User: The target is a nuclear transport factor 2 family protein from the Terrabacteria group.

Target sequence: MDVVEQIRERTEAMWEVYNSHDADALAAFYEPSYWTTEEEEVRANMRPFRNFGISIRPEETSPPTEIAPGQWEIRQTGHFPLGSVKLVFIWQEFDGVWLLIHTDAE

Starting nanobody, numbered sequentially: EVQLVESGGGTVQPGGSLRLSCEVSGTSFSKRLVGWDRQAPGKQRELVATINSGGTALYADSVKGRFAISRDKDKNTVYLEMNNLKPEDTAVYYCDVGKSFFHFYGPDSSWGQGTQVTVSS

The predicted pose of the binder on its target:
Amino acid sequence: MDVVEQIRERTEAMWEVYNSHDADALAAFYEPSYWTTEEEEVRANMRPFRNFGISIRPEETSPPTEIAPGQWEIRQTGHFPLGSVKLVFIWQEFDGVWLLIHTDAE
Amino acid sequence: EVQLVESGGGTVQPGGSLRLSCEVSGTSFSKRLVGWDRQAPGKQRELVATINSGGTALYADSVKGRFAISRDKDKNTVYLEMNNLKPEDTAVYYCDVGKSFFHFYGPDSSWGQGTQVTVSS
């Protein structure tokens, strides 16, 4: 499976975990030192989805693209009942596992 | 600095009604998500209602059909109408004004002291 499809599958798996509202399980998608910096905000952002029982529906807006050696960016719009958010994810492979090294939401 | 002042709490019997108010100062909330949290003793804080700038509201299942959130942009004020109150609604209620859906809460100091709601016979 080519890298583009690997990134799409990994991002879809990440959203399945996010929409299960399990922040502990979501940590497995992050490079560990990056998770340490992001954990508090991730848990905070998940709170309304858990409390209202709602999900983010992702829509790919830019395909996975290698922006630096081994670093792949995918852009999406996340849709939910209160609006939408523009999302940027940068994935890098560590020992055969794609992990997030950067996330951004607008 | 953003400041929030909650009011309108009190003690009511089951089935009663209360209207909570939250005055927001130190920022404009015209485009912000606003909401109400509650925290009962020994429990985690729960987000019970939110409303976006366009008037779309969401409610926790436990309060759906009984609570109504609204906002008055001219007065920088958020309201929570609470009807058919139950003992399990007993909590301190906090106003929450976020930058976006993903920043739906602030530090405890930015939520003020809250307002106590007690539902007891």

Advisor: Every structure, gain, loss and neutral effect discussed here is computed rather than measured.

User: Would T50I+F104L tighten or loosen the nanobody's grip?

Advisor: Tighten it, by prediction, so this becomes the current lead. In CDR2, I50 keeps threonine's contacts with target F52 and L82, and losing the hydroxyl may suit those hydrophobic partners. In CDR3, L104 gives up target P48 and only grazes N45. Neither replacement can take sole credit.

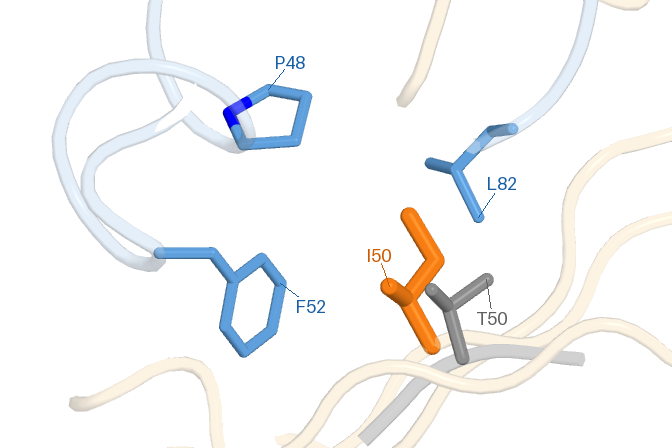
T50I near target P48, F52 and L82, with the old side chain gray, the new orange and target residues blue. In every panel, a dashed line is a polar contact in that particular model; some don't hold up in repeat predictions, and the text doesn't count them.

User: Should T56M+F101M bind worse than the current lead?

Advisor: No, it should bind about the same, and the lead stays. M56 in CDR2 rests more fully on target L82, while M101 in CDR3 loses the ring's packing against target F80, L82 and G83. The effects may cancel.

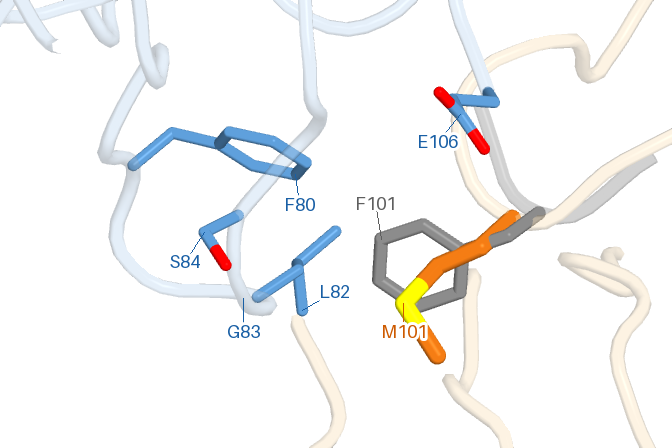
F101M with target F80, L82, G83, S84 and E106.

User: Does F101L+F102Y+H103G damage the interface?

Advisor: No, predicted binding benefits, and all three CDR3 replacements carry forward. Y102 keeps an aromatic ring against target N45, F49, F80 and V85, though it leaves I56. L101 loses its packing, and G103 gives up a hydrogen bond to target E41. These contacts don't explain the gain.

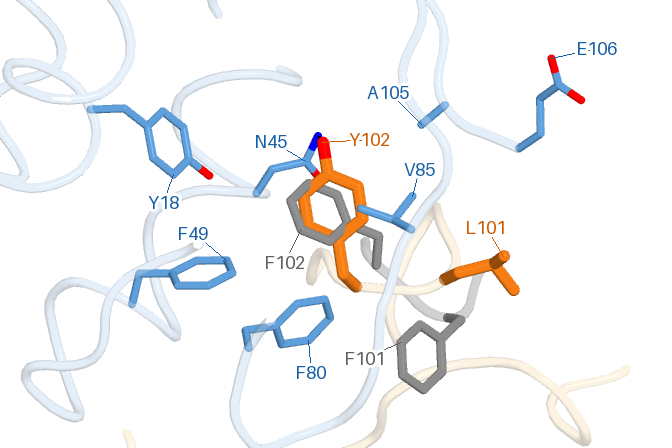
F102Y and F101L with target N45, F49, F80 and V85.

User: Is it a worse binder after S100Q+Y102D+L104K?

Advisor: Yes, far worse in the prediction, with no reliable placement on the target. In the current lead, S100 hydrogen-bonds to target N45, Y102 occupies a largely hydrophobic patch, and L104 now lies against target P48. Charging those last two positions plausibly disrupts the packing.

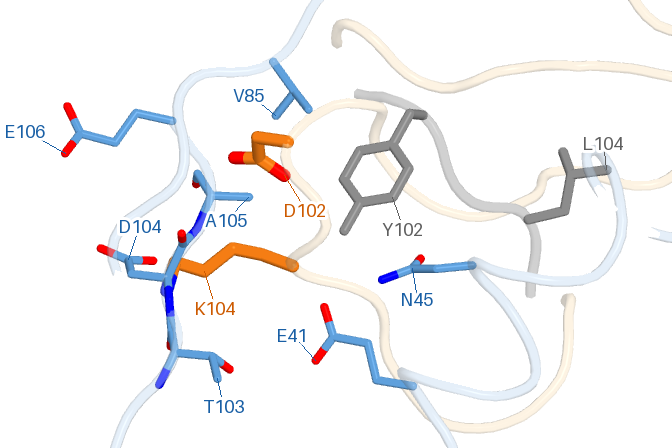
Y102D and L104K laid onto the earlier pose, near target E41, N45 and V85.

User: Does L58P+G106F+P107R leave binding unchanged?

Advisor: No, computed binding goes down, despite new CDR3 contacts: F106 packs against target A44, and R107 forms a salt bridge with target E40. P58 in CDR2 still touches target F52 and L82, but proline may strain the backbone there. The lead stands.

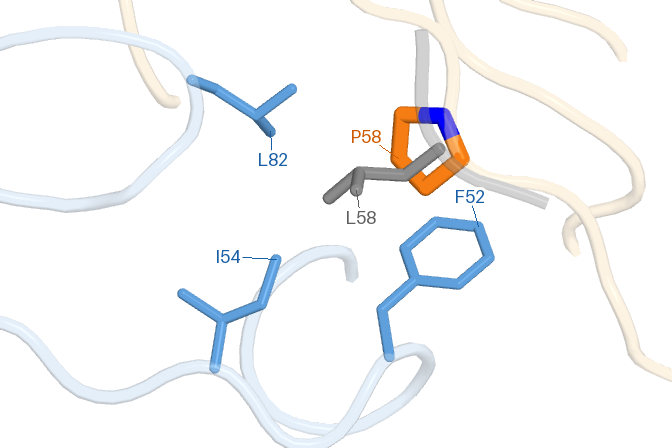
L58P with target F52, I54 and L82.

User: Would T56S+L104H tighten or loosen the grip?

Advisor: Loosen it, the prediction says, so the lead is kept. The smaller S56 scarcely reaches target L82, and H104 trades packing on target P48 for a hydrogen bond to E41. That bond may not repay the lost hydrophobic contact.

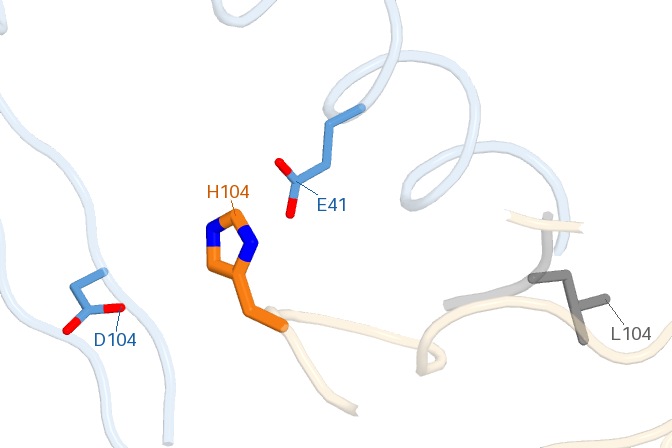
L104H near target E41 and D104, with the old binder laid onto the new pose.

User: Should Y102F+L104F bind worse than the current lead?

Advisor: No, about the same is expected, and the lead is unchanged. F102 leaves target F49 and F80, keeps N45 and V85, and reaches L87. F104 spreads across target P48, F49 and L82, perhaps compensating.

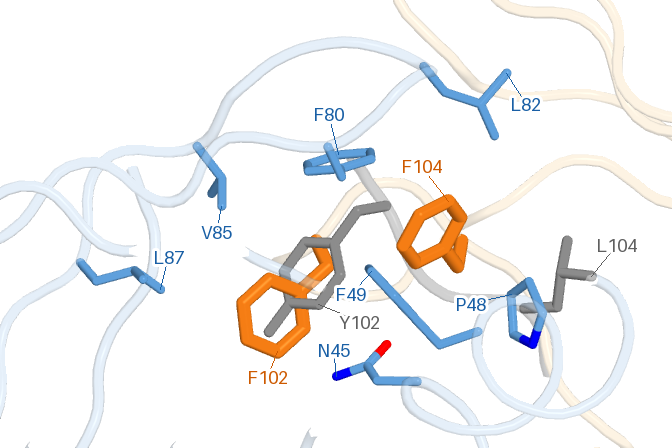
Y102F and L104F with target P48, F49, V85 and L87.

User: Does T56S+G98R+L104H damage the interface?

Advisor: No, modelled binding improves, making this the current lead. Without G98R the same pair did worse, so that CDR3 replacement makes the difference here. Yet R98, where glycine had no steady contact, only brushes target P48, and S56 and H104 also touch lightly.

The benefit may come through a shift in pose. Binder L58 gains target P81, L101 gains F49, and Y102 gains I56. Meanwhile, in the framework, D37 loses its salt bridge to target R47, and L47 leaves target P48 and N51.

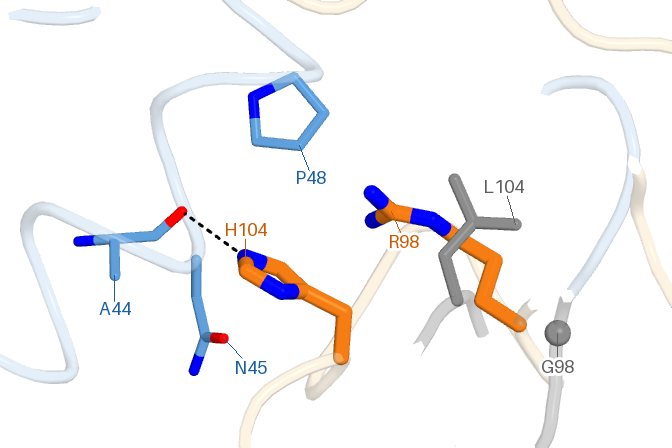
L104H and G98R near target A44, N45 and P48, with the old binder laid onto the new pose.

User: Is it a worse binder after N52Q+S56R+L101M?

Advisor: Yes, it is predicted to bind far worse. In CDR2, Q52 keeps asparagine's contact with target L82, and R56 leans on it more than serine does. M101 adds target P48 and I54 to leucine's F49, F52 and F80. The contacts don't account for the drop, and the lead stays.

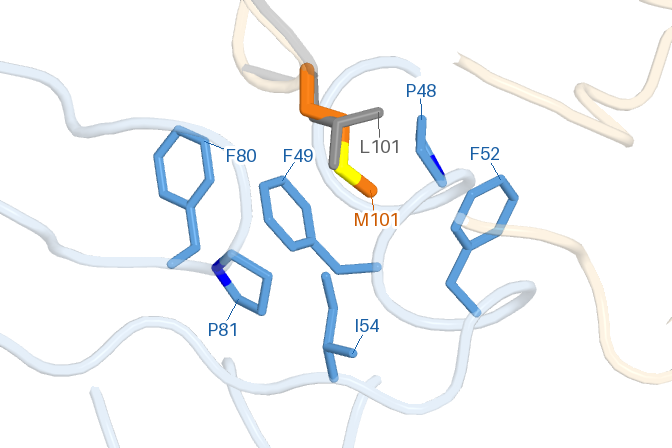
L101M with target P48, F49, F52, I54 and F80.

User: Does N52R+S100R+G103E leave binding unchanged?

Advisor: No, predicted binding falls sharply, and no dependable pose emerges. In the current lead, N52 sits against target L82, S100 grazes F80, and G103 hydrogen-bonds through its backbone to N45. Large charged side chains may not fit these spots.

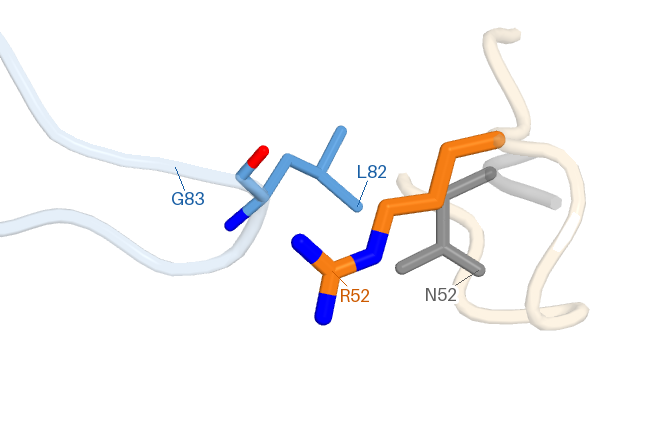
N52R with target L82 and G83.

User: Would L101D+Y102F+G103S tighten or loosen the grip?

Advisor: Loosen it greatly, as modelled. D101 abandons target F49, F52 and F80, aromatic partners that likely disfavor a carboxylate. F102 keeps target F49 and F80 but loses I56, V85, L87 and A105. The backbone hydrogen bond to target N45 passes from position 103 to 102. Binder D37 regains its salt bridge, though binder R45 approaches the like-charged target R47. The lead holds.

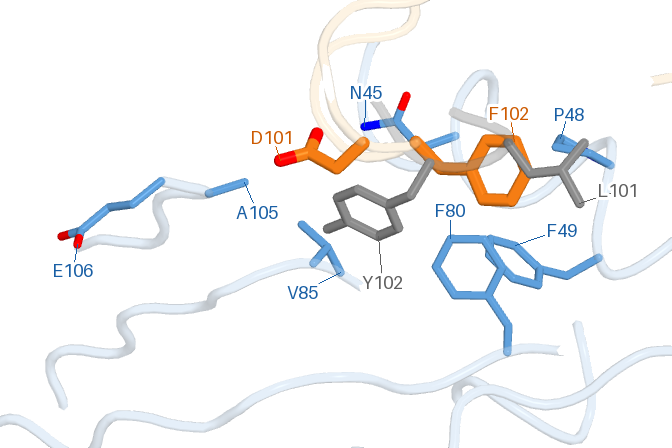
Y102F and L101D with target N45, F49, F80 and V85.

User: Should R98L+L101Y+Y102D bind worse than the current lead?

Advisor: Yes, it should be far worse. The pose shifts, L98 has no steady contact, and G103 loses its bond to target N45. Y101 packs against target F49, F80 and V85, but D102 leaves the hydrophobic patch and barely reaches E106. Losing that ring probably hurts, and the returning D37 salt bridge brings no rescue.

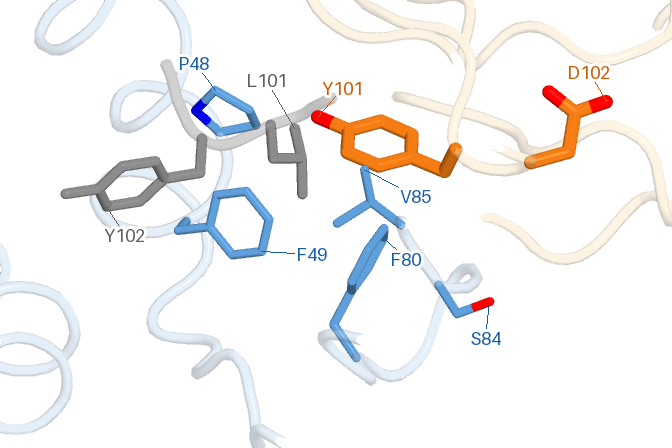
L101Y and Y102D near target F49, F80 and V85, with the old binder laid onto the new pose.

User: Does L58F+L101N+Y102R damage the interface?

Advisor: Yes, predicted binding suffers badly, with no trustworthy pose. Polar N101 and charged R102 replace the side chains covering target F49 and F80, a likely cause. F58 adds bulk where leucine meets target F52, P81 and L82, but its own effect is unknown. The lead remains.

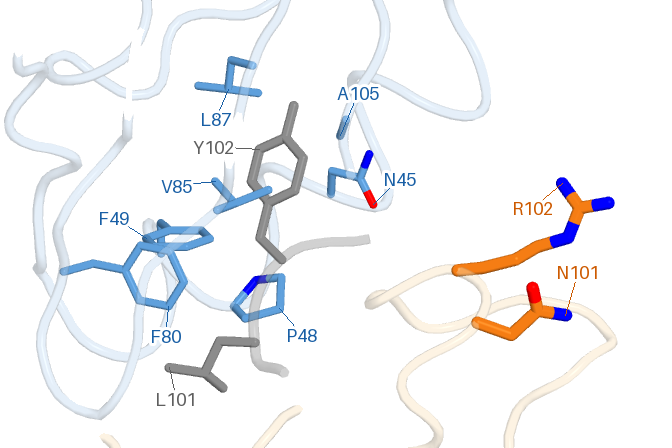
Y102R and L101N laid onto the earlier pose, near target F49, F80, V85 and L87.

User: Is it a worse binder after N52A+S56Y+L101M?

Advisor: Yes, far worse by computation, so the lead stays. A52 largely withdraws from target L82, while Y56 and I50 settle against it. M101 again adds target P48 and I54. Both variants of this lead carrying L101M also replace N52 and S56, so the cause is unresolved.

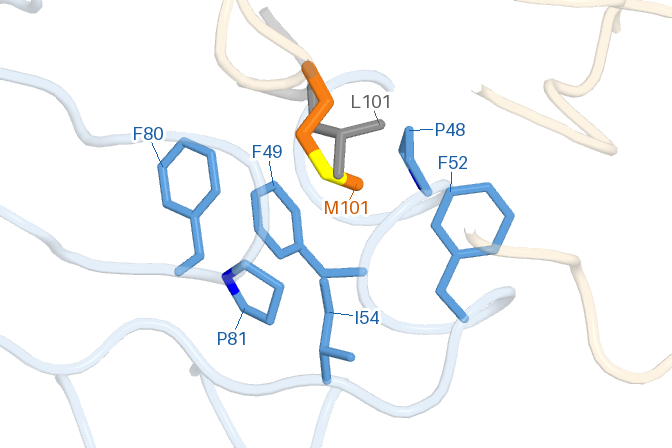
L101M among target P48, F49, F52, I54 and F80.

User: Does I50M+G54D leave binding unchanged?

Advisor: No, predicted binding goes up, and this becomes the current lead. M50 packs on target F52 as isoleucine does, and D54 in CDR2, like glycine, has no steady contact. Binder L47 regains target P48 and N51, and L58 reaches target I54. Flexible methionine may let its neighbors seat better, though neither replacement is tested alone.

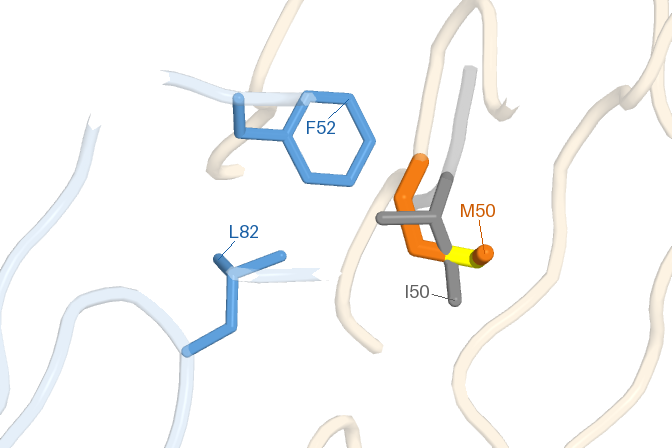
I50M with target F52 and L82.

User: Would L33F+Y102K+Y105I tighten or loosen the grip?

Advisor: Loosen it drastically, by prediction, leaving no credible pose. In the current lead, L33 in CDR1 touches target L82, Y105 in CDR3 rests on A44, and Y102 spans the patch from F49 to L87. Lysine at 102 is the main suspect, consistent with the other charged replacements there.

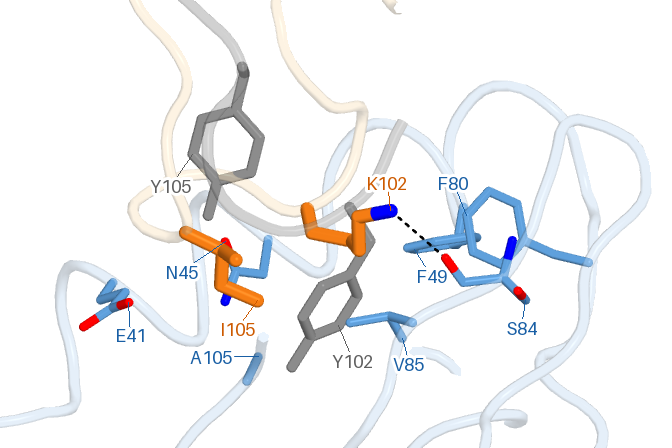
Y102K and Y105I with target N45, F49, F80 and V85.

User: Should L58M+L101D bind worse than the current lead?

Advisor: Yes, far worse is expected, and the pose is uncertain. L58 covers target F52, I54, P81 and L82, while L101 lies against P48 and F52. Methionine keeps 58 hydrophobic, so aspartate at 101 is the likelier cause. The lead stands.

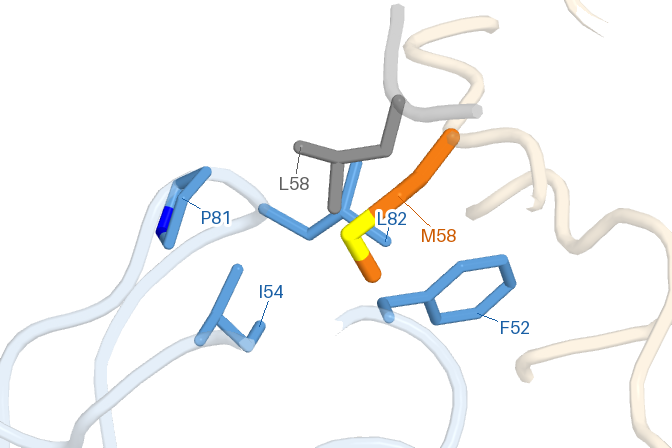
L58M with target F52, I54, P81 and L82.

User: Which design comes out best, and what does this target want?

Advisor: The I50M+G54D lead, predicted to bind far better than the start, with a confidently modelled interface. It carries T50M+G54D+T56S+G98R+F101L+F102Y+H103G+F104H.

Final sequence: EVQLVESGGGTVQPGGSLRLSCEVSGTSFSKRLVGWDRQAPGKQRELVAMINSDGSALYADSVKGRFAISRDKDKNTVYLEMNNLKPEDTAVYYCDVRKSLYGHYGPDSSWGQGTQVTVSS

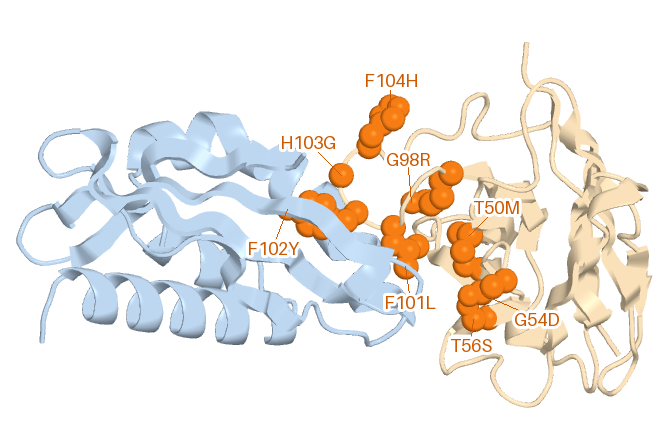
The final complex, target pale blue and binder pale orange, with changed side chains as orange spheres.

The predictions favor hydrophobic coverage of two neighboring areas. Around target F52 and L82, the binder uses aliphatic side chains: L33, L47, M50, L58 and L101. The patch formed by target F49, I56, F80, V85, L87 and A105 favors an aromatic ring at binder 102, tyrosine in the best design. At the edge, G103 bonds through its backbone to target N45, and Y105 rests on target A44. R98 appears to help indirectly, through the pose.

The predictions argue against aspartate at 101 and any charge at 102, and suggest caution over replacing N52 or putting proline at 58, although each was tried only alongside other replacements. Extra salt bridges or more contacts do not by themselves ensure better predicted binding.